Biochemist: The target is the penicillinase repressor from Butyrivibrio: MTKEEMLPSESEWMIMETLWRCGHDLTSAQICDKLPKSSTMTQRMVRVLINRLCKKGMLTYTIDPDDSRVYHYMPVKSREECRKAKSSAFAESFFEGNRLSAAFTLLDTGNLSDDQIKELENILSRAKKNK

The starting nanobody, numbered sequentially, is: QVQLQESGGGLVQPGGSLRLSCAASGLTSDDYDMSWYRQAPGKERELVATTLSIGGQTQYADSVKGRFTISRDNAKNTVSLQMNSLKPEDTAVYYCNLNELLDGDTDSYWGQGTQVTVSS

Predicted complex (target, then binder):
């Protein structure tokens, strides 16, 4: 399995976000209940995607001590770790690993607000201080 | 058809040791979790120890931590429970459980149980 295949897919990301937002372990039924209302995923698909995430090392679980069929899932990887890995894979796949080119292309997809410009200035200032 | 064969139960004095074994046959995948449960007379079945297919992770009931060790031999599809420093409250029928993880489903299988008796 490649590095890209070991990262959460778009549908799998929805499950990861649900767990990251909740901040504690959840059963598959609870995950399904907490998905966005716009989601069309069935409970069966949610369980399939959870199993894939476990195999990718993104989730782990414990078995309920009172009901052997109930699994409690929690994330192994943080949102920041996964974002960094996805961004790196994106730059590798489409920009030959050139992170700056990838960043400029993303920024060039729309107009930046004044708040977004300030955020960029803050990021650049921090980067200069870390030299 | 998954079938579970338990062995290793018996009568032992307090402070003694026993080793339980459970062999699985008829599996259709490598995706399964194996556990030991126990049930004492008049009590509900409780989880004792679990070995997960992911990462070799284990899970123990608080009452057995430090005394019991679960181990797994994937080549033989066998799980073992080493029980040390046995106490009278460990007396129970011990059941092997296997959860086979399928596409969106989990099939659960149970052994017939093996008696562990701890008495002077």

Structural biologist: All structures and outcomes here are computed, not measured by experiment.

Biochemist: Frankly, are the binder substitutions L52->I and D105->E bad news for binding?

Structural biologist: No, predicted binding rises, making this the current lead. In CDR2, I52 still rests against target Y61 but leaves I63. In CDR3, E105 keeps the salt bridge to target R44 but not R47. Binder L102 gains a backbone hydrogen bond to target N51, while binder I54 leaves T60. These contacts don't clearly explain the gain.

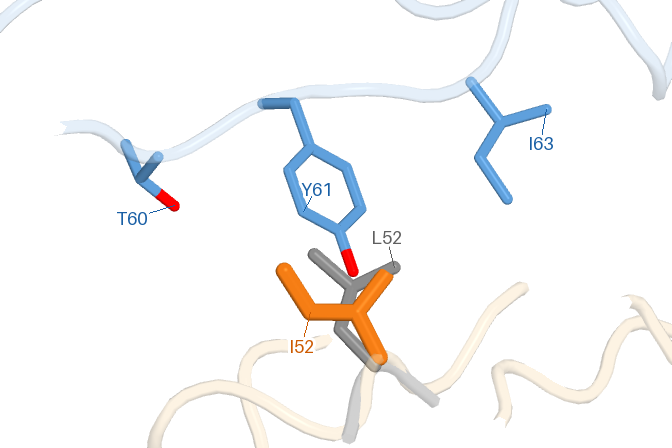
L52->I beside target T60, Y61 and I63, with the old side chain gray, the new one orange and target residues blue. Throughout, dashed lines are the polar contacts of just the one model drawn; the text goes by what most predictions agree on, which may be fewer bonds.

Biochemist: Do T50->L and I54->F do anything to binding?

Structural biologist: They weaken it sharply in the model. Within CDR2, L50 still meets target I63, but F54 trades Y61 for K55, keeping C54. Binder L47 loses target P65, and the L102 hydrogen bond disappears. The added bulk may shift the nanobody.

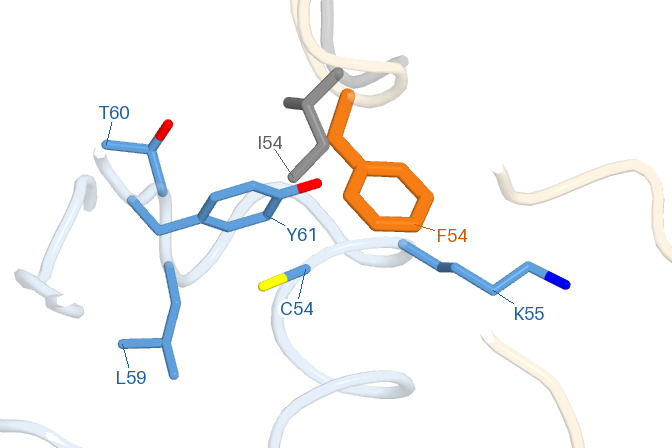
I54->F with target C54, K55, L59, T60 and Y61.

Biochemist: Are S53->G and L101->A harmful or helpful to the complex?

Structural biologist: Very harmful, by prediction. Binder S53 in CDR2 only grazes target Y61, while L101 in CDR3 leans on Y71, and the variant has no reliable placement. Alanine may cover that ring too little, or glycine may loosen CDR2.

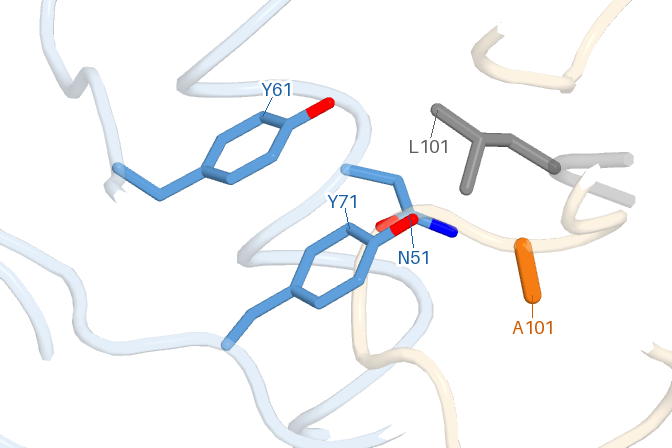
L101->A with target N51, Y61 and Y71.

Biochemist: Are T50->L and S108->E bad news?

Structural biologist: Yes, predicted binding suffers badly. Binder T50 sits against target I63, and S108 in CDR3 brushes S68 and R69. Glutamate might seem to suit that arginine, but no dependable complex emerges to inspect.

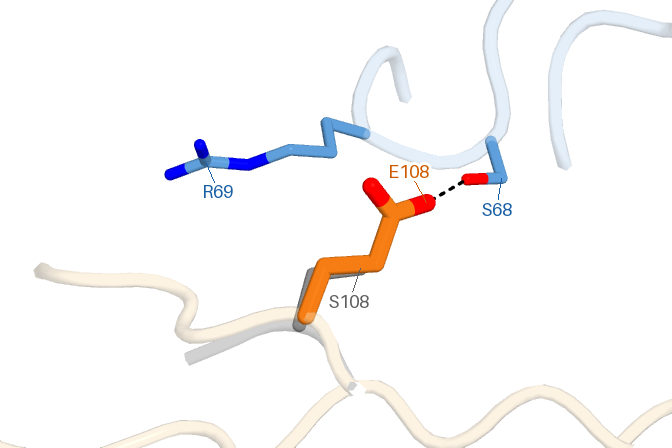
S108->E with target S68 and R69.

Biochemist: Do S35->M and N99->Y change anything?

Structural biologist: They greatly weaken computed binding. Binder S35 in CDR1 skims target I63, and N99 in CDR3 hydrogen-bonds to Y71 and the S68 backbone. The variant's position is uncertain, but larger side chains could crowd this spot and break those bonds.

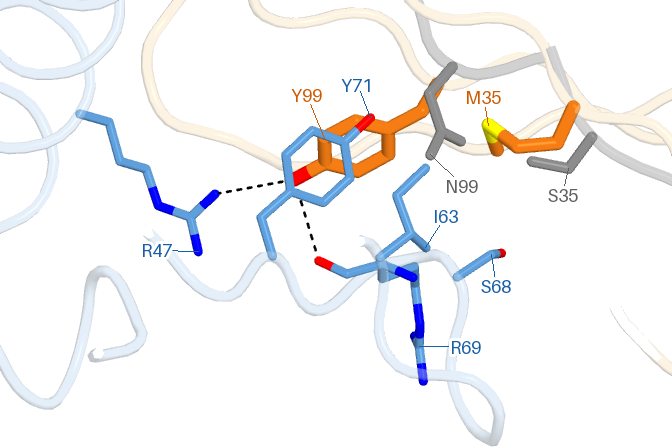
N99->Y and S35->M with target R47, I63, S68, R69 and Y71.

Biochemist: Do L102->N and G104->Y harm or help?

Structural biologist: They harm the modelled complex. In CDR3, N102 retains the backbone bond to target N51. Y104 lies against target R44 but loses glycine's backbone bond to R47, and binder D103 loses its own to R44. Glycine may permit a loop shape that tyrosine resists.

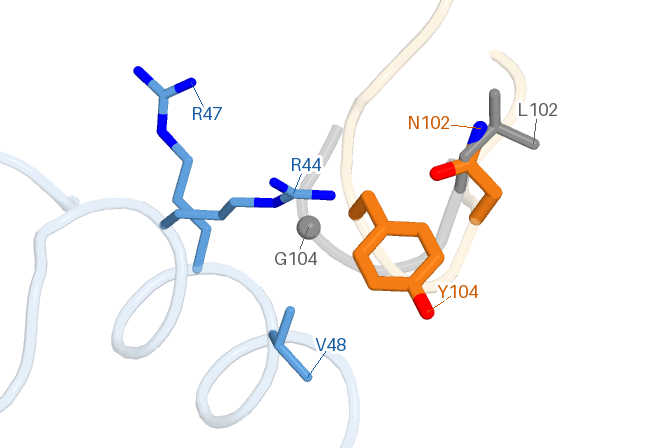
G104->Y and L102->N with target R44, R47 and V48.

Biochemist: Is T106->I bad news?

Structural biologist: No, good news: predicted binding rises, and this becomes the current lead. Binder T106 in CDR3 has no lasting contact, whereas isoleucine settles against target Y71, plausibly burying more of the ring. Binder E105 also gains a salt bridge to R47, though the L102 bond goes. This substitution comes alone, so it earns the credit.

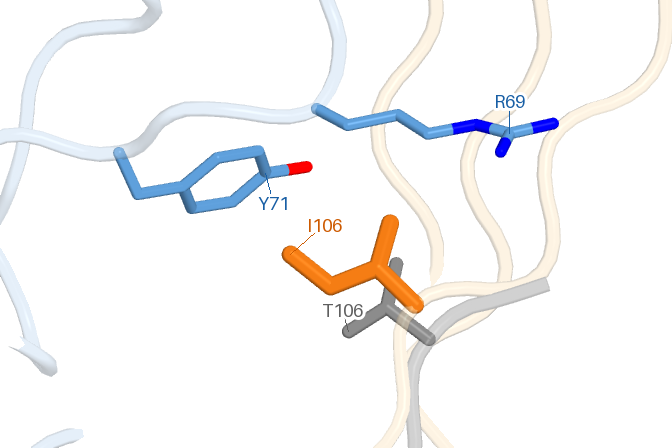
T106->I with target R69 and Y71.

Biochemist: Do I52->V and Q57->W affect binding?

Structural biologist: They weaken it greatly in the prediction, and the nanobody docks differently. In CDR2, V52 meets target T42 instead of Y61, while W57 loses glutamine's hydrogen bond to T60 and finds no stable partner. Either could unseat the loop.

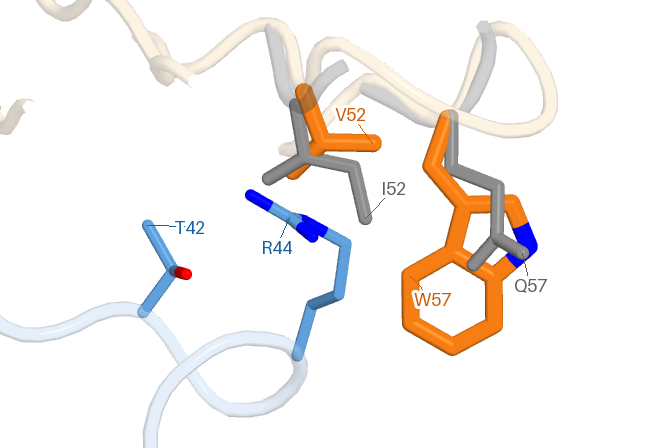
I52->V and Q57->W with target T42 and R44, the old binder laid onto the new pose.

Biochemist: Are G55->N and L101->I harmful or helpful?

Structural biologist: Helpful in the model, so both enter the current lead. Binder G55 in CDR2 has no regular partner, but asparagine hydrogen-bonds to target T60. I101 maintains leucine's contact with Y71, and binder Q57 adds a bond to the Y61 backbone. Better polar pairing along this target strand is a plausible cause, though neither substitution is isolated.

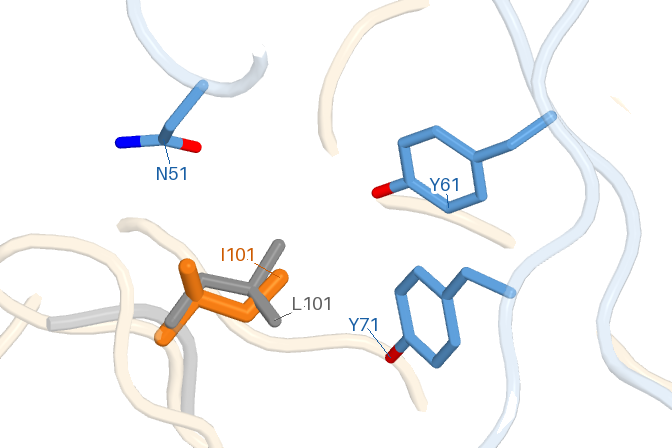
L101->I with target N51, Y61 and Y71.

Biochemist: Are D31->Q and E105->K bad news?

Structural biologist: No, the predicted effect is about neutral, and the current lead stays. In CDR1, Q31 swaps a salt bridge with target K55 for a hydrogen bond to N51. K105 gives up the bridges to R44 and R47. Binder I54, G104 and W110 also lose contact with target T60, R47 and S68, respectively. The contacts don't explain why this costs so little.

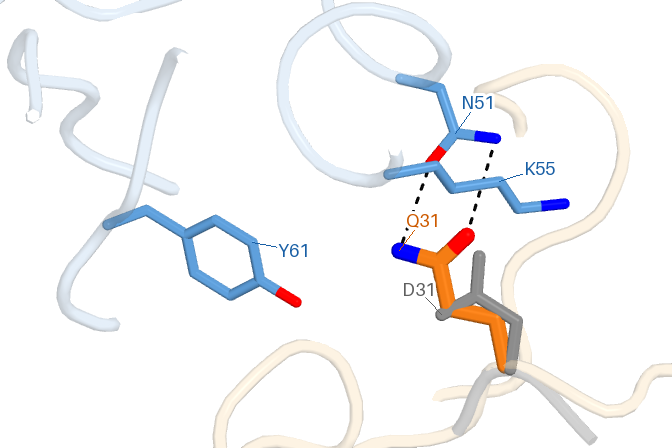
D31->Q with target N51, K55 and Y61.

Biochemist: Do I52->D and D103->N make any difference?

Structural biologist: Predicted binding falls steeply, with no trustworthy docking. Binder I52 lies against target Y61, while D103 in CDR3 only brushes R44 and V48. Putting a charge against the aromatic ring seems the likelier problem.

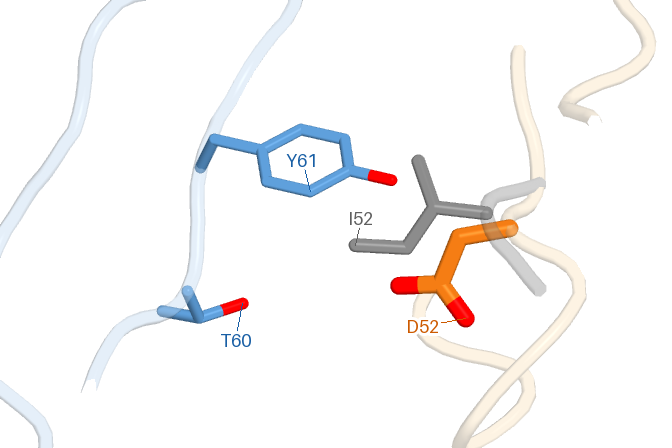
I52->D with target T60 and Y61, the variant laid onto the earlier design's pose.

Biochemist: Do N99->D and E105->R harm or help?

Structural biologist: They do severe harm in the model, leaving the placement unresolved. Unlike binder N99, aspartate cannot donate a side-chain hydrogen bond to the target's S68 backbone. R105 would face target R44 and R47 with like charge, but the earlier lysine variant is tolerated, so I suspect position 99 more.

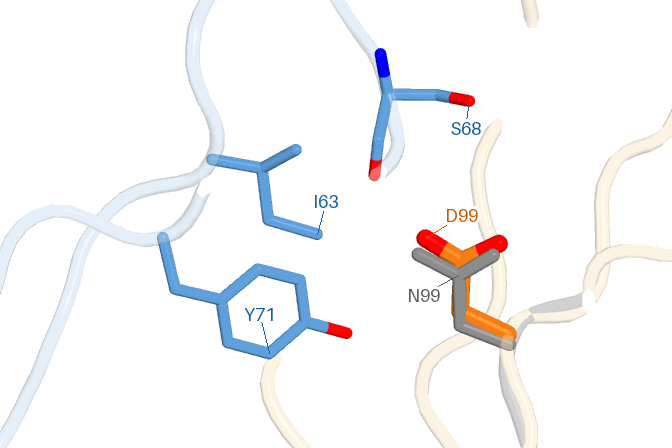
N99->D with target I63, S68 and Y71, the variant laid onto the earlier design's pose.

Biochemist: Are T50->L and Q59->L bad news?

Structural biologist: Yes, computed binding suffers. L50 keeps target I63, but L59 in CDR2 loses glutamine's contact with T62 and its hydrogen bond to the I63 backbone, which leucine's side chain cannot make. Binder Q57 and G104 also lose their bonds to Y61 and R47.

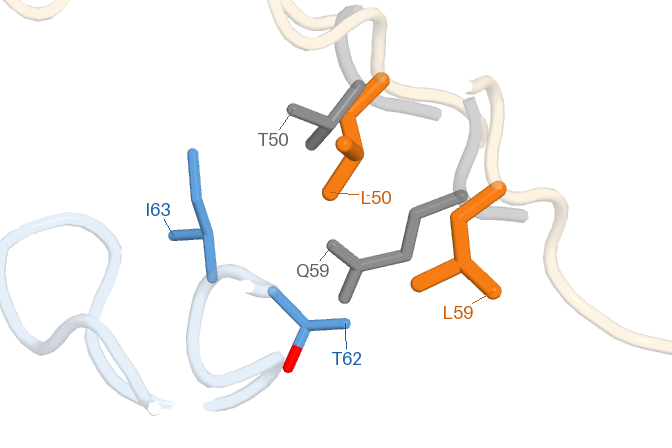
T50->L and Q59->L with target T62 and I63.

Biochemist: Do Q57->L and I106->Q do anything?

Structural biologist: They weaken predicted binding. L57 merely grazes target T60, forfeiting the hydrogen bonds to it and the Y61 backbone. Q106 still meets Y71 and adds R69, so the lost bonds may matter more, though glutamine is also a less hydrophobic cover for the ring.

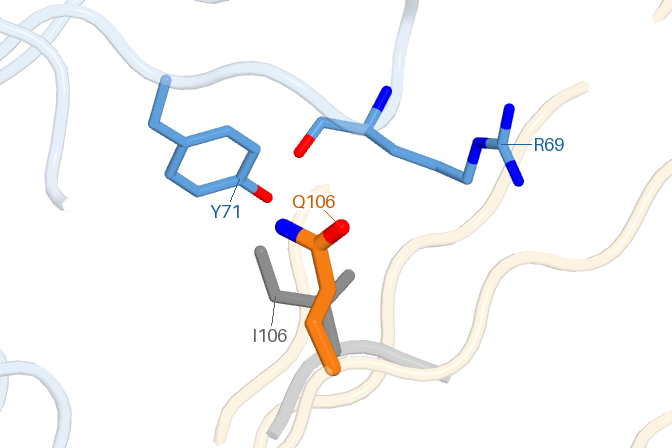
I106->Q with target R69 and Y71.

Biochemist: Are I54->V and G104->Q harmful or helpful?

Structural biologist: Harmful, by prediction. V54 holds target C54 and Y61 but not T60. Q104 keeps the backbone bond to R47 and touches R44, yet binder E105 loses its bridges to those arginines. Binder Q57 loses its Y61 bond, while L102 regains N51. A side chain at 104 may reshape CDR3.

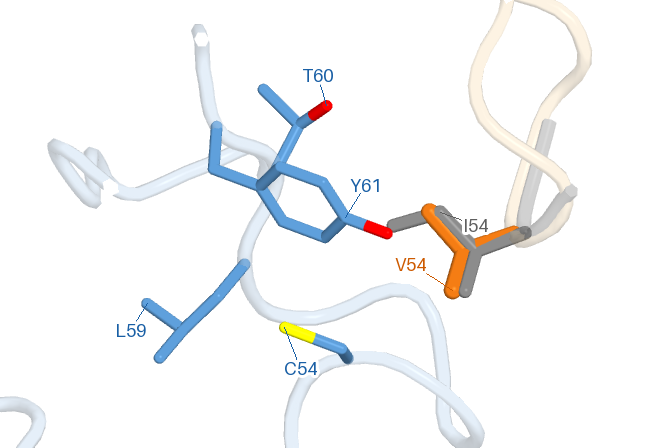
I54->V with target C54, L59, T60 and Y61.

Biochemist: Is I54->V alone bad news?

Structural biologist: No, it is roughly neutral in the model, and the current lead stands. Valine again keeps target C54 and Y61 without T60, so that contact seems dispensable. This points to G104->Q as the previous candidate's liability.

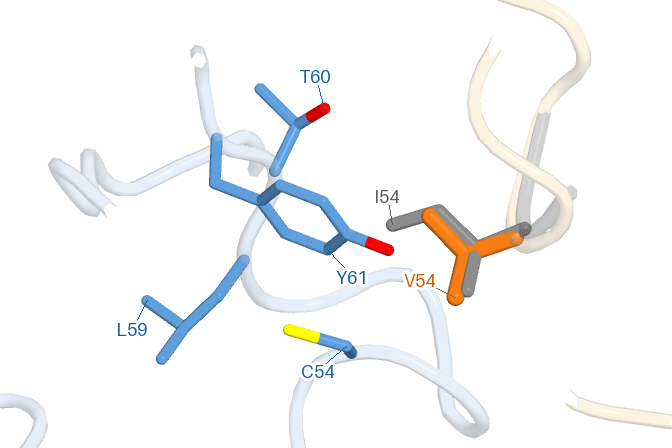
I54->V with target C54, L59, T60 and Y61.

Biochemist: Which candidate is best overall?

Structural biologist: The one carrying L52->I, G55->N, L101->I, D105->E and T106->I. It is predicted to bind far better than the start, with a confidently modelled interface: QVQLQESGGGLVQPGGSLRLSCAASGLTSDDYDMSWYRQAPGKERELVATTISINGQTQYADSVKGRFTISRDNAKNTVSLQMNSLKPEDTAVYYCNLNEILDGEIDSYWGQGTQVTVSS

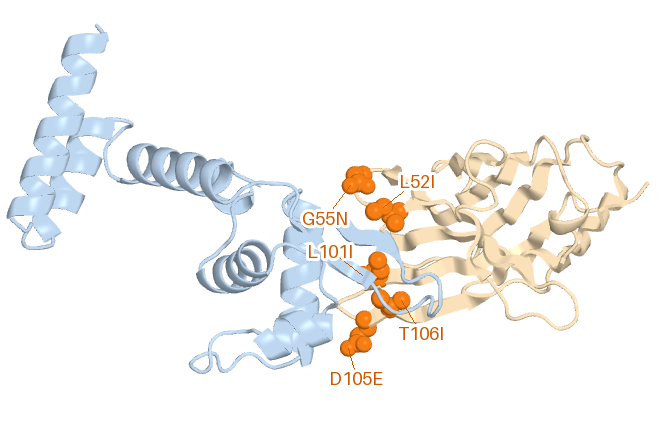
The final complex, with the target pale blue, the binder pale orange and side chains differing from the start as orange spheres.

Biochemist: So what does this target want from a binder?

Structural biologist: The predictions favor branched hydrophobic side chains against its tyrosines: binder I52 and either isoleucine or valine at 54 for target Y61, and I101 and I106 for Y71. Binder D33 hydrogen-bonds to those tyrosines, though it is never varied. They also favor amides at binder 55, 57 and 59 along the target's T60 to I63 strand, asparagine at 99 for S68 and Y71, and glycine at 104 beside R47. Binder D31 and E105 pair with the target's basic helix residues, but can be replaced together at little predicted cost.

The predictions discourage leucine at 50, aromatic bulk at 54, charge at 52, shrinking 101, adding a side chain at 104, and replacing the amides at 57, 59 or 99. Most of these warnings come from paired substitutions, so individual blame remains an inference.